# A nanobody against a head-tail adaptor protein

The nanobody covers a patch of the head-tail adaptor protein built mainly from β-strands, where nonpolar side chains and exposed backbone groups lie among charged residues. All structures and binding outcomes here are computed, not measured in a laboratory.

Target sequence: MSRPRLNRLLVLEEAVRVADGAGGHRLDWQAKGEVWAEVTAGSGSERAGEFVTLASVPFTIVVRAAPVGAARRPRPEQRFREGARIFRILAVAERDREGHYLSCFAREEVVA

Starting nanobody: EVQLVESGGGLVQAGGSLRLSCVASGITLSNRIMAWYRQPPGNERDWVATITPTNTNYADSVKGRFTVSRDNAKNTLYLQMNSLEPEDTATYYCWDFYLDIWGQGTLVTVSS

Modelled complex:
């Protein structure tokens, strides 16, 4: 496995539920920090023969593994932001046996 | 013609267990990133668990109680649900990360 090219600057964000004044809640997104990342479209596990129009694009986003519990360590249901682009994180796995990098499996959200 | 078909839902007492199955056709499940979601009555679809080629991730609300796994010989994804609570009542869906496709869902009702 080759060393990742961490050449894109992303902001890691976490949703916080905020009361909306009507007994319900809305989501506010708080920045947790900036991380350098390799951003690659697709999962790398696709099959031949599928003819599907994707509603959103899957991405694998690789970052250096911050320590467990650190604010900059990505977790599922957080998101990365790159300017106007939003990537919802669905899963996080160690990329290498030594635990130096994390693979974040994400989908880009379409902003209305 | 890729399809995901969930089964194994039903009525269960609080504290009980169920195992949900998701059978895939048109794709081979090995090494795919897949997830379980659930939609409580009248609510949005919530993430439950994700399986990757190397690990699993769980929502905090189900961690320690639910286990996602797959049987490559049967081309089937499983969700083992233990210590069920009334709050687990929902329609459960399996989902493929890359293709962004869903099954039809299977209803789980947990009575107190």
């Amino acid at each position: 496995m080759s060393r990742p090219r961490l050449n894109r600057l992303l902001v890691l964000e976490e949703a916080v539920r905020v009361a909306d004044g009507a007994g319900g809640h809305r989501l506010d997104w708080q920045a947790k920090g900036e991380v350098w990342a390799e951003v690659t479209a697709g999962s790398g596990s696709e099959r031949a023969g599928e003819f599907v129009t994707l509603a959103s694009v899957p991405f694998t986003i690789v970052v250096r593994a911050a320590p467990v519990g650190a604010a900059r360590r990505p977790r599922p249901e957080q998101r990365f932001r790159e300017g106007a682009r939003i990537f919802r994180i669905l899963a996080v796995a160690e990329r290498d046996r030594e635990g130096h990098y994390l693979s974040c499996f994400a989908r880009e959200e379409v902003v209305a | 013609e890729v399809q995901l078909v969930e089964s194994g839902g039903g009525l269960v007492q609080a504290g009980g267990s169920l195992r949900l199955s998701c059978v895939a056709s048109g794709i081979t499940l090995s090494n795919r990133i897949m997830a379980w979601y659930r939609q409580p009555p009248g609510n949005e679809r919530d993430w439950v668990a994700t399986i990757t080629p190397t690990n699993t991730n769980y929502a905090d609300s189900v961690k320690g109680r639910f286990t996602v796994s797959r049987d490559n010989a049967k081309n089937t994804l499983y969700l083992q649900m233990n210590s069920l609570e009334p709050e687990d009542t929902a329609t459960y869906y399996c989902w493929d990360f890359y293709l962004d496709i869903w099954g039809q869902g299977t209803l789980v009702t947990v009575s107190s």

Residues are numbered sequentially along each chain, not by an antibody scheme. Each candidate mutates the working design, the best nanobody so far.

## 1. Phenylalanine in place of Arg32

With phenylalanine in place of Arg32, predicted affinity is lower than that of the starting nanobody. This CDR1 arginine sits near a like charge, target Arg47, against which the new ring packs. Binder Asp96 gains a salt bridge to Arg47, but binder Asn57 loses its hydrogen bond to the backbone of target Val92. Relieving a repulsion is apparently not enough, and Arg32 stays.

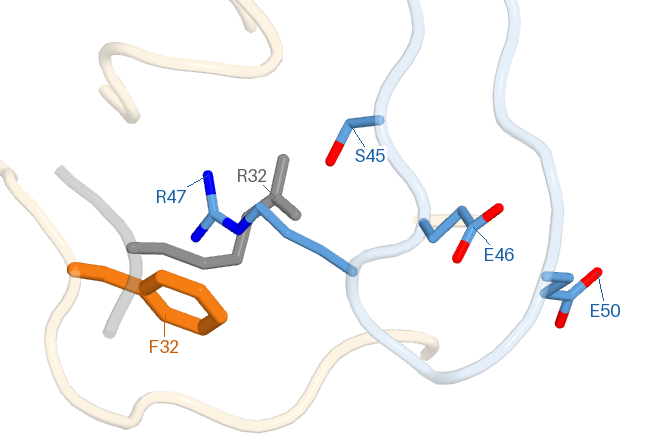
Phenylalanine (orange) in place of Arg32 (gray), with target Ser45, Glu46, Arg47 and Glu50 in blue. Here and below, any dashes link polar atoms that lie close in one sampled model; a bond that most other predictions lack is treated as absent in the text.

## 2. Histidine in place of Asn57

With histidine in place of Asn57, the nanobody is predicted to bind more loosely. The CDR2 asparagine touches target Pro76 and Ala91 and hydrogen-bonds to the Val92 backbone, whereas histidine only rests against Val92. The nanobody shifts, and its Thr50 and Asn55 also lose hydrogen bonds to the target backbone. The ring may be too bulky here, and it is not kept.

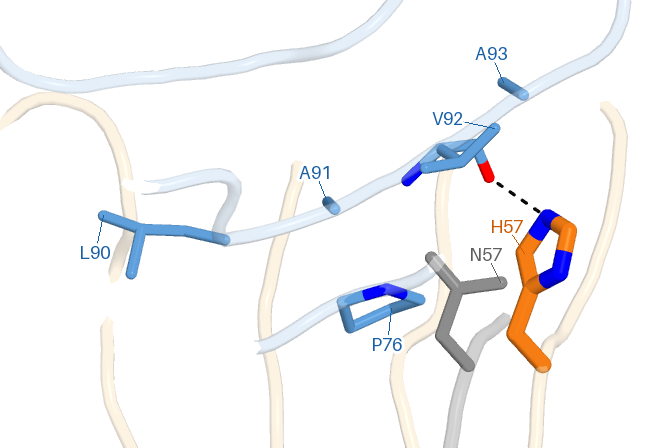
Histidine in place of Asn57, with target Pro76 and Leu90 through Ala93.

## 3. Threonine in place of Ile33

Compared with the working design, the candidate with threonine in place of Ile33 ranks higher for predicted binding. Both CDR1 side chains touch target Phe105, but the nanobody settles differently. In its framework, Tyr37 now hydrogen-bonds to the backbone of target Leu90, and Trp47 reaches target Ala91 and Val92. Binder Thr50 and Asn55 give up their original hydrogen bonds. The smaller side chain may permit a better overall fit, and Thr33 is carried forward.

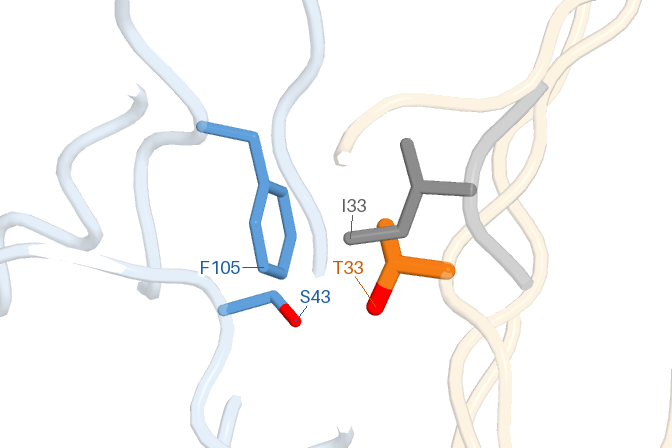
Threonine in place of Ile33, with target Ser43 and Phe105.

## 4. Tyrosine in place of Thr52

Once tyrosine stands in place of Thr52, the modelled interaction is severely undermined. This CDR2 threonine lies against target Phe105. With tyrosine, the nanobody cannot be placed reliably on the target, so there are no new contacts to interpret. Lack of room for the ring is one possible cause, and Thr52 remains.

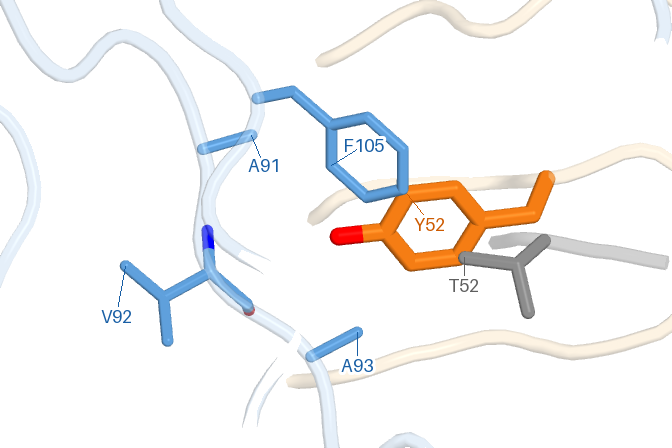
Tyrosine in place of Thr52, with target Ala91, Val92, Ala93 and Phe105.

## 5. Tyrosine in place of Arg32

Tyrosine in place of Arg32 is expected to weaken the complex. In the current working design, Arg32 forms a salt bridge with target Glu50. Tyrosine trades this for packing against target Arg47, which also gains contacts with binder Ile27, Thr28 and Asp96. Both aromatic replacements thus engage Arg47 without benefit, suggesting that arginine better suits this partly acidic region. Arg32 is retained.

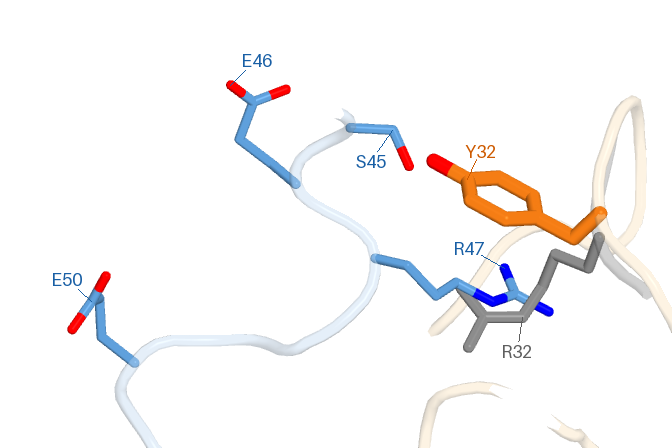
Tyrosine in place of Arg32, with target Ser45, Glu46, Arg47 and Glu50.

## 6. Serine in place of Thr54

The predicted interaction is essentially unaffected by serine in place of Thr54. The CDR2 threonine only grazes target Arg95, and serine brushes target Met1 and Arg95. The missing methyl group seems to matter little at this edge, and the working design is unchanged.

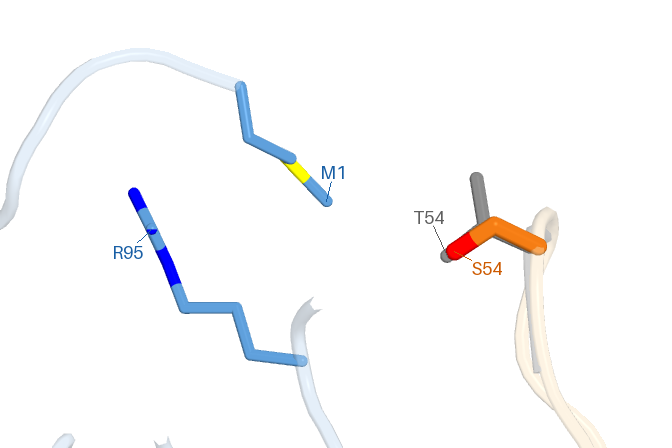
Serine in place of Thr54, with target Met1 and Arg95.

## 7. Phenylalanine in place of Tyr98

With phenylalanine in place of Tyr98, computed affinity is higher than that of the working design. The CDR3 tyrosine packs against target Ser43, Glu46, Leu54 and Pro58. Phenylalanine leaves Ser43, keeps the others and adds target Gly42, Glu50 and Phe51, while its backbone hydrogen bond to target Arg107 persists. Without the hydroxyl, which is costly to bury unpaired, the ring probably nestles better among the nonpolar groups. Phe98 joins the working design.

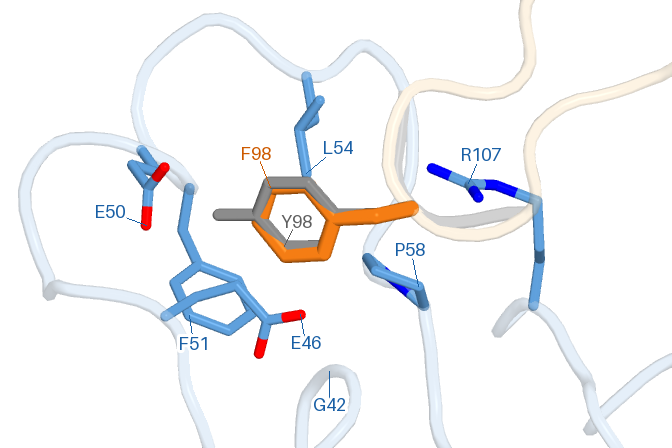
Phenylalanine in place of Tyr98, with target Gly42, Glu46, Glu50, Phe51, Leu54, Pro58 and Arg107.

## 8. Glycine in place of Asn57

With glycine in place of Asn57, the nanobody is predicted to bind more tightly. Asparagine now packs against target Val92 and Ala93, which glycine scarcely reaches, so the gains appear nearby. Binder Thr56 forms a backbone-to-backbone hydrogen bond with target Glu94, and binder Thr54 meets target Met1. Binder Asn55 exchanges its hydrogen bond to Glu94 for packing.

Together with the histidine result, this suggests that a small, flexible residue lets CDR2 lie more snugly along the target strand. Gly57 is carried forward.

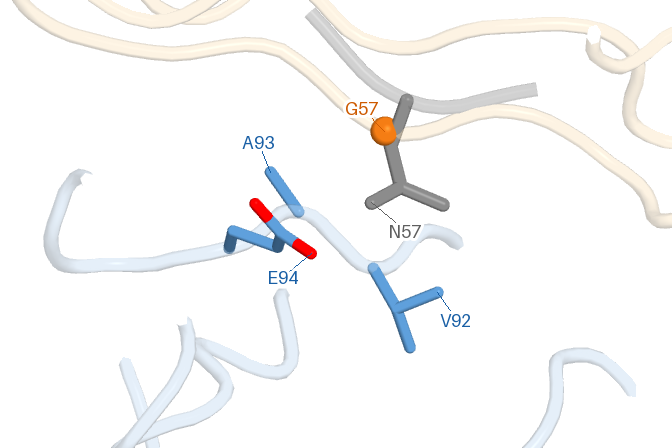
Glycine in place of Asn57, with target Val92, Ala93 and Glu94.

## 9. Valine in place of Phe97

Against the working design, the candidate with valine in place of Phe97 ranks far lower for predicted binding. The CDR3 ring spans target Pro58, Phe59, Phe105 and Ala106. Valine retains only the Phe105 contact and the backbone hydrogen bond to target Arg107, and binder Thr50, Thr54 and Phe98 lose some packing too. Valine is probably too short to fill this hydrophobic site, so Phe97 stays.

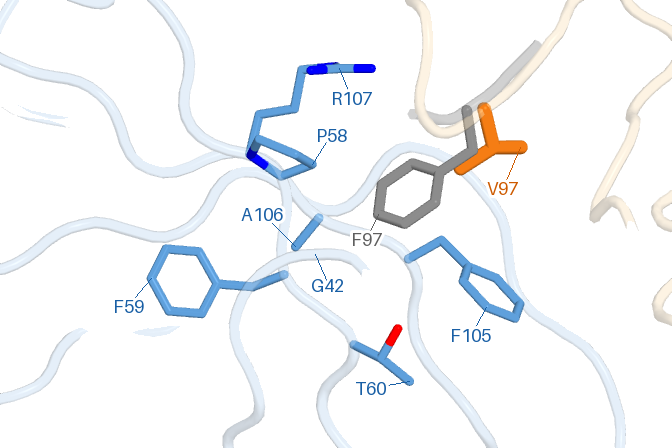
Valine in place of Phe97, with target Pro58, Phe59, Phe105, Ala106 and Arg107.

## 10. Glutamate in place of Thr54

Once glutamate is put in place of Thr54, the modelled interaction is preserved at about the same strength. Either residue rests against target Met1, although the salt bridge between binder Asp100 and target Arg107 disappears in this candidate. As with serine, the position seems tolerant, and Thr54 is kept.

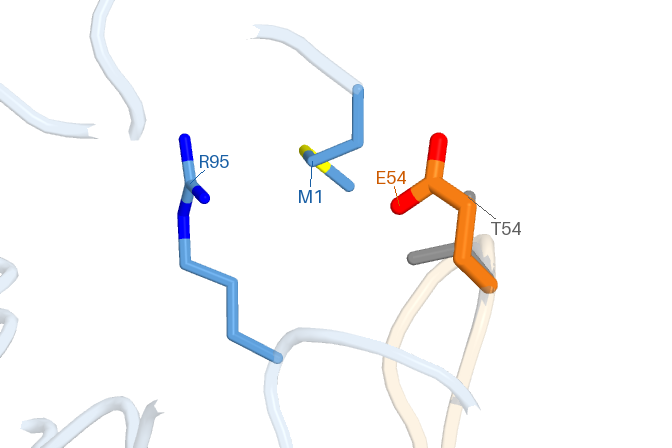
Glutamate in place of Thr54, with target Met1 and Arg95.

## 11. Tyrosine in place of Leu99

Tyrosine in place of Leu99 is expected to leave the complex about as stable as before. This CDR3 leucine only skims target Leu54, and tyrosine finds no lasting partner. Binder Asp100 again loses its salt bridge at no evident cost. Position 99 appears peripheral, and leucine remains.

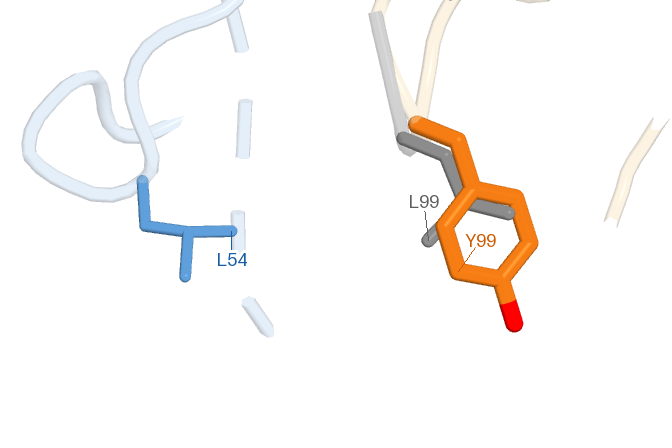
Tyrosine in place of Leu99, with target Leu54.

## 12. Serine in place of Asp100

The computed interaction is largely unaffected by serine in place of Asp100. The CDR3 aspartate both packs against target Arg107 and pairs with its charge, while serine keeps only the packing. Surface salt bridges often add little because water solvates the separate charges well, which may be the case here. The mutation is not adopted.

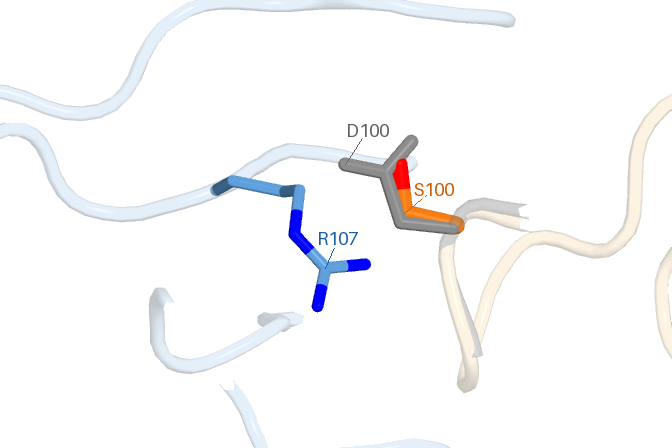
Serine in place of Asp100, with target Arg107.

## 13. Tyrosine in place of Thr50

With tyrosine in place of Thr50, predicted affinity is far lower than that of the working design. This CDR2 threonine fits against target Ala91, Val92, Ala93 and Phe105 and hydrogen-bonds to the Val92 backbone. Tyrosine keeps that bond but loses Ala93 and Phe105. The nanobody shifts, gaining other CDR2 contacts while its Tyr37 and Trp47 let go of the target strand from Leu90 to Val92. The ring plausibly levers the framework away, and Thr50 stays.

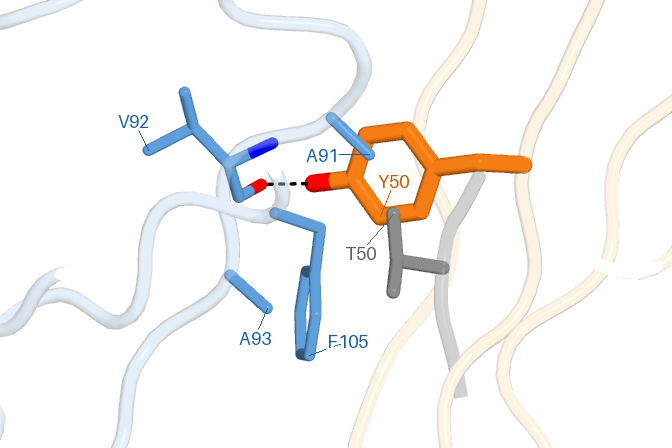
Tyrosine in place of Thr50, with target Ala91, Val92, Ala93 and Phe105.

## 14. Leucine in place of Thr50

With leucine in place of Thr50, the nanobody is predicted to bind much more loosely. Leucine touches only target Ala91 and Phe105, and the hydrogen bond to Val92 is gone. The backbone pairing of binder Thr56 with target Glu94 also breaks. Extra bulk and the missing hydroxyl may both contribute, and the candidate is set aside.

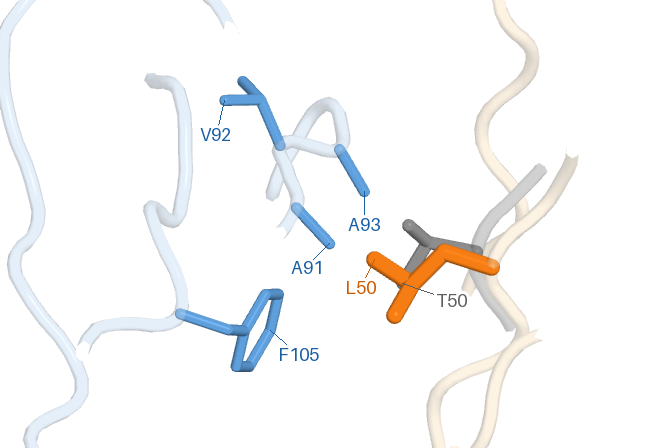
Leucine in place of Thr50, with target Ala91, Val92, Ala93 and Phe105.

## 15. Tryptophan in place of Thr50

Set against the working design, the candidate with tryptophan in place of Thr50 ranks far lower for computed binding. The indole contacts target Ala93 and Phe105 but loses Ala91 and Val92. Binder Tyr37 loses its hydrogen bond, and binder Trp47 parts from target Pro76 and Val92. Every larger residue tried here fares much worse, which points to limited space. Thr50 is retained.

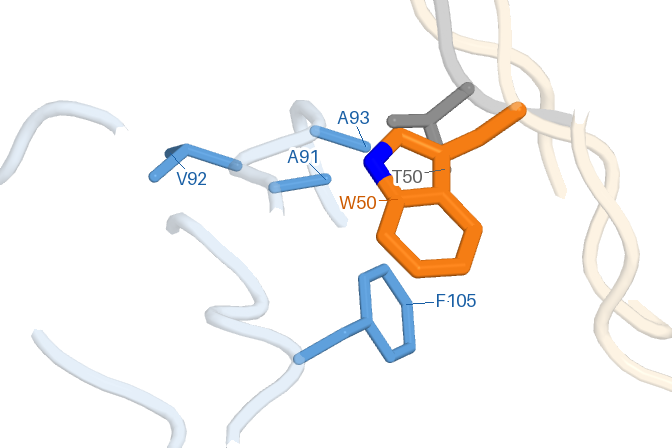
Tryptophan in place of Thr50, with target Ala91, Val92, Ala93 and Phe105.

## 16. Valine in place of Thr33

Once valine stands in place of Thr33, the predicted interaction is preserved much as in the working design. Both residues touch target Phe105 and have nearly the same shape, so size seems to matter more here than the hydroxyl. With no clear gain, Thr33 stays.

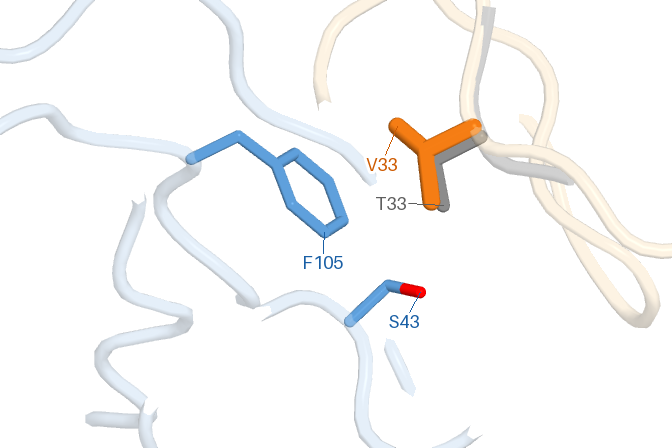
Valine in place of Thr33, with target Ser43 and Phe105.

## 17. Leucine in place of Thr33

The modelled interaction suffers greatly with leucine in place of Thr33. Leucine still meets target Phe105, but the contacts of CDR3 change. Binder Phe97 loses target Phe59 and picks up Ser43, binder Phe98 loses target Gly42, and binder Asp100 loses its salt bridge. Leucine, like the original isoleucine, is larger than threonine or valine, and its branch farther from the backbone may crowd CDR3. It is not kept.

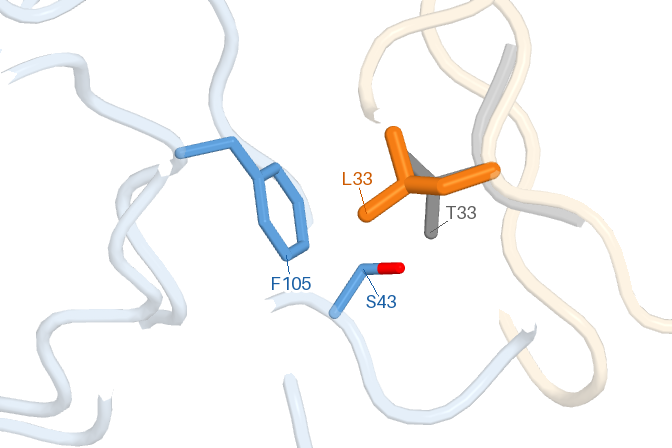
Leucine in place of Thr33, with target Ser43 and Phe105.

## The resulting design

The best design overall carries threonine in place of Ile33, glycine in place of Asn57 and phenylalanine in place of Tyr98. It is predicted to bind far better than the starting nanobody, and its interface is modelled with confidence.

Final sequence: EVQLVESGGGLVQAGGSLRLSCVASGITLSNRTMAWYRQPPGNERDWVATITPTNTGYADSVKGRFTVSRDNAKNTLYLQMNSLEPEDTATYYCWDFFLDIWGQGTLVTVSS

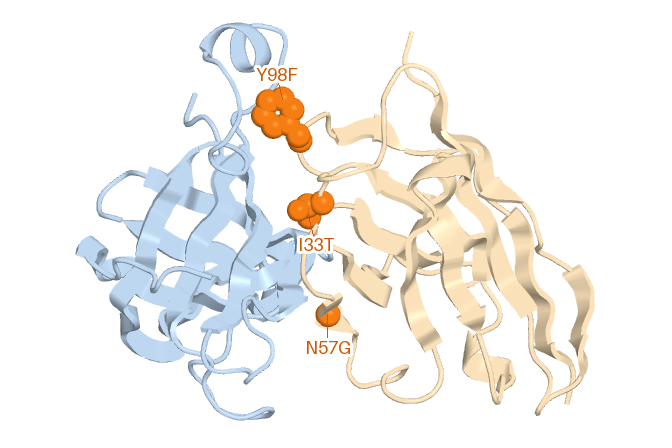
The whole final complex, with the target in pale blue, the nanobody in pale orange and the side chains that differ from the start as orange spheres.

## What this target wants from a binder

The predictions favor nonpolar aromatic rings in CDR3. Binder Phe97 covers the patch around target Pro58 and Phe105, while binder Phe98 reaches target Phe51 and Leu54. Both also hydrogen-bond through their backbones to target Arg107.

Around target Phe105 and the strand from Leu90 to Glu94, the predictions favor compact binder residues: threonine or valine at 33, threonine at 50 and 52, and glycine at 57. These appear to leave room for CDR2 and framework Tyr37 to hydrogen-bond to the target backbone, with binder Trp47 packing alongside.

Binder positions 54, 99 and 100 tolerate the mutations tried, without predicted gain. The changes to avoid, by these predictions, are added bulk at 33, 50, 52 or 57, an aromatic ring in place of Arg32, and a short side chain such as valine in place of Phe97.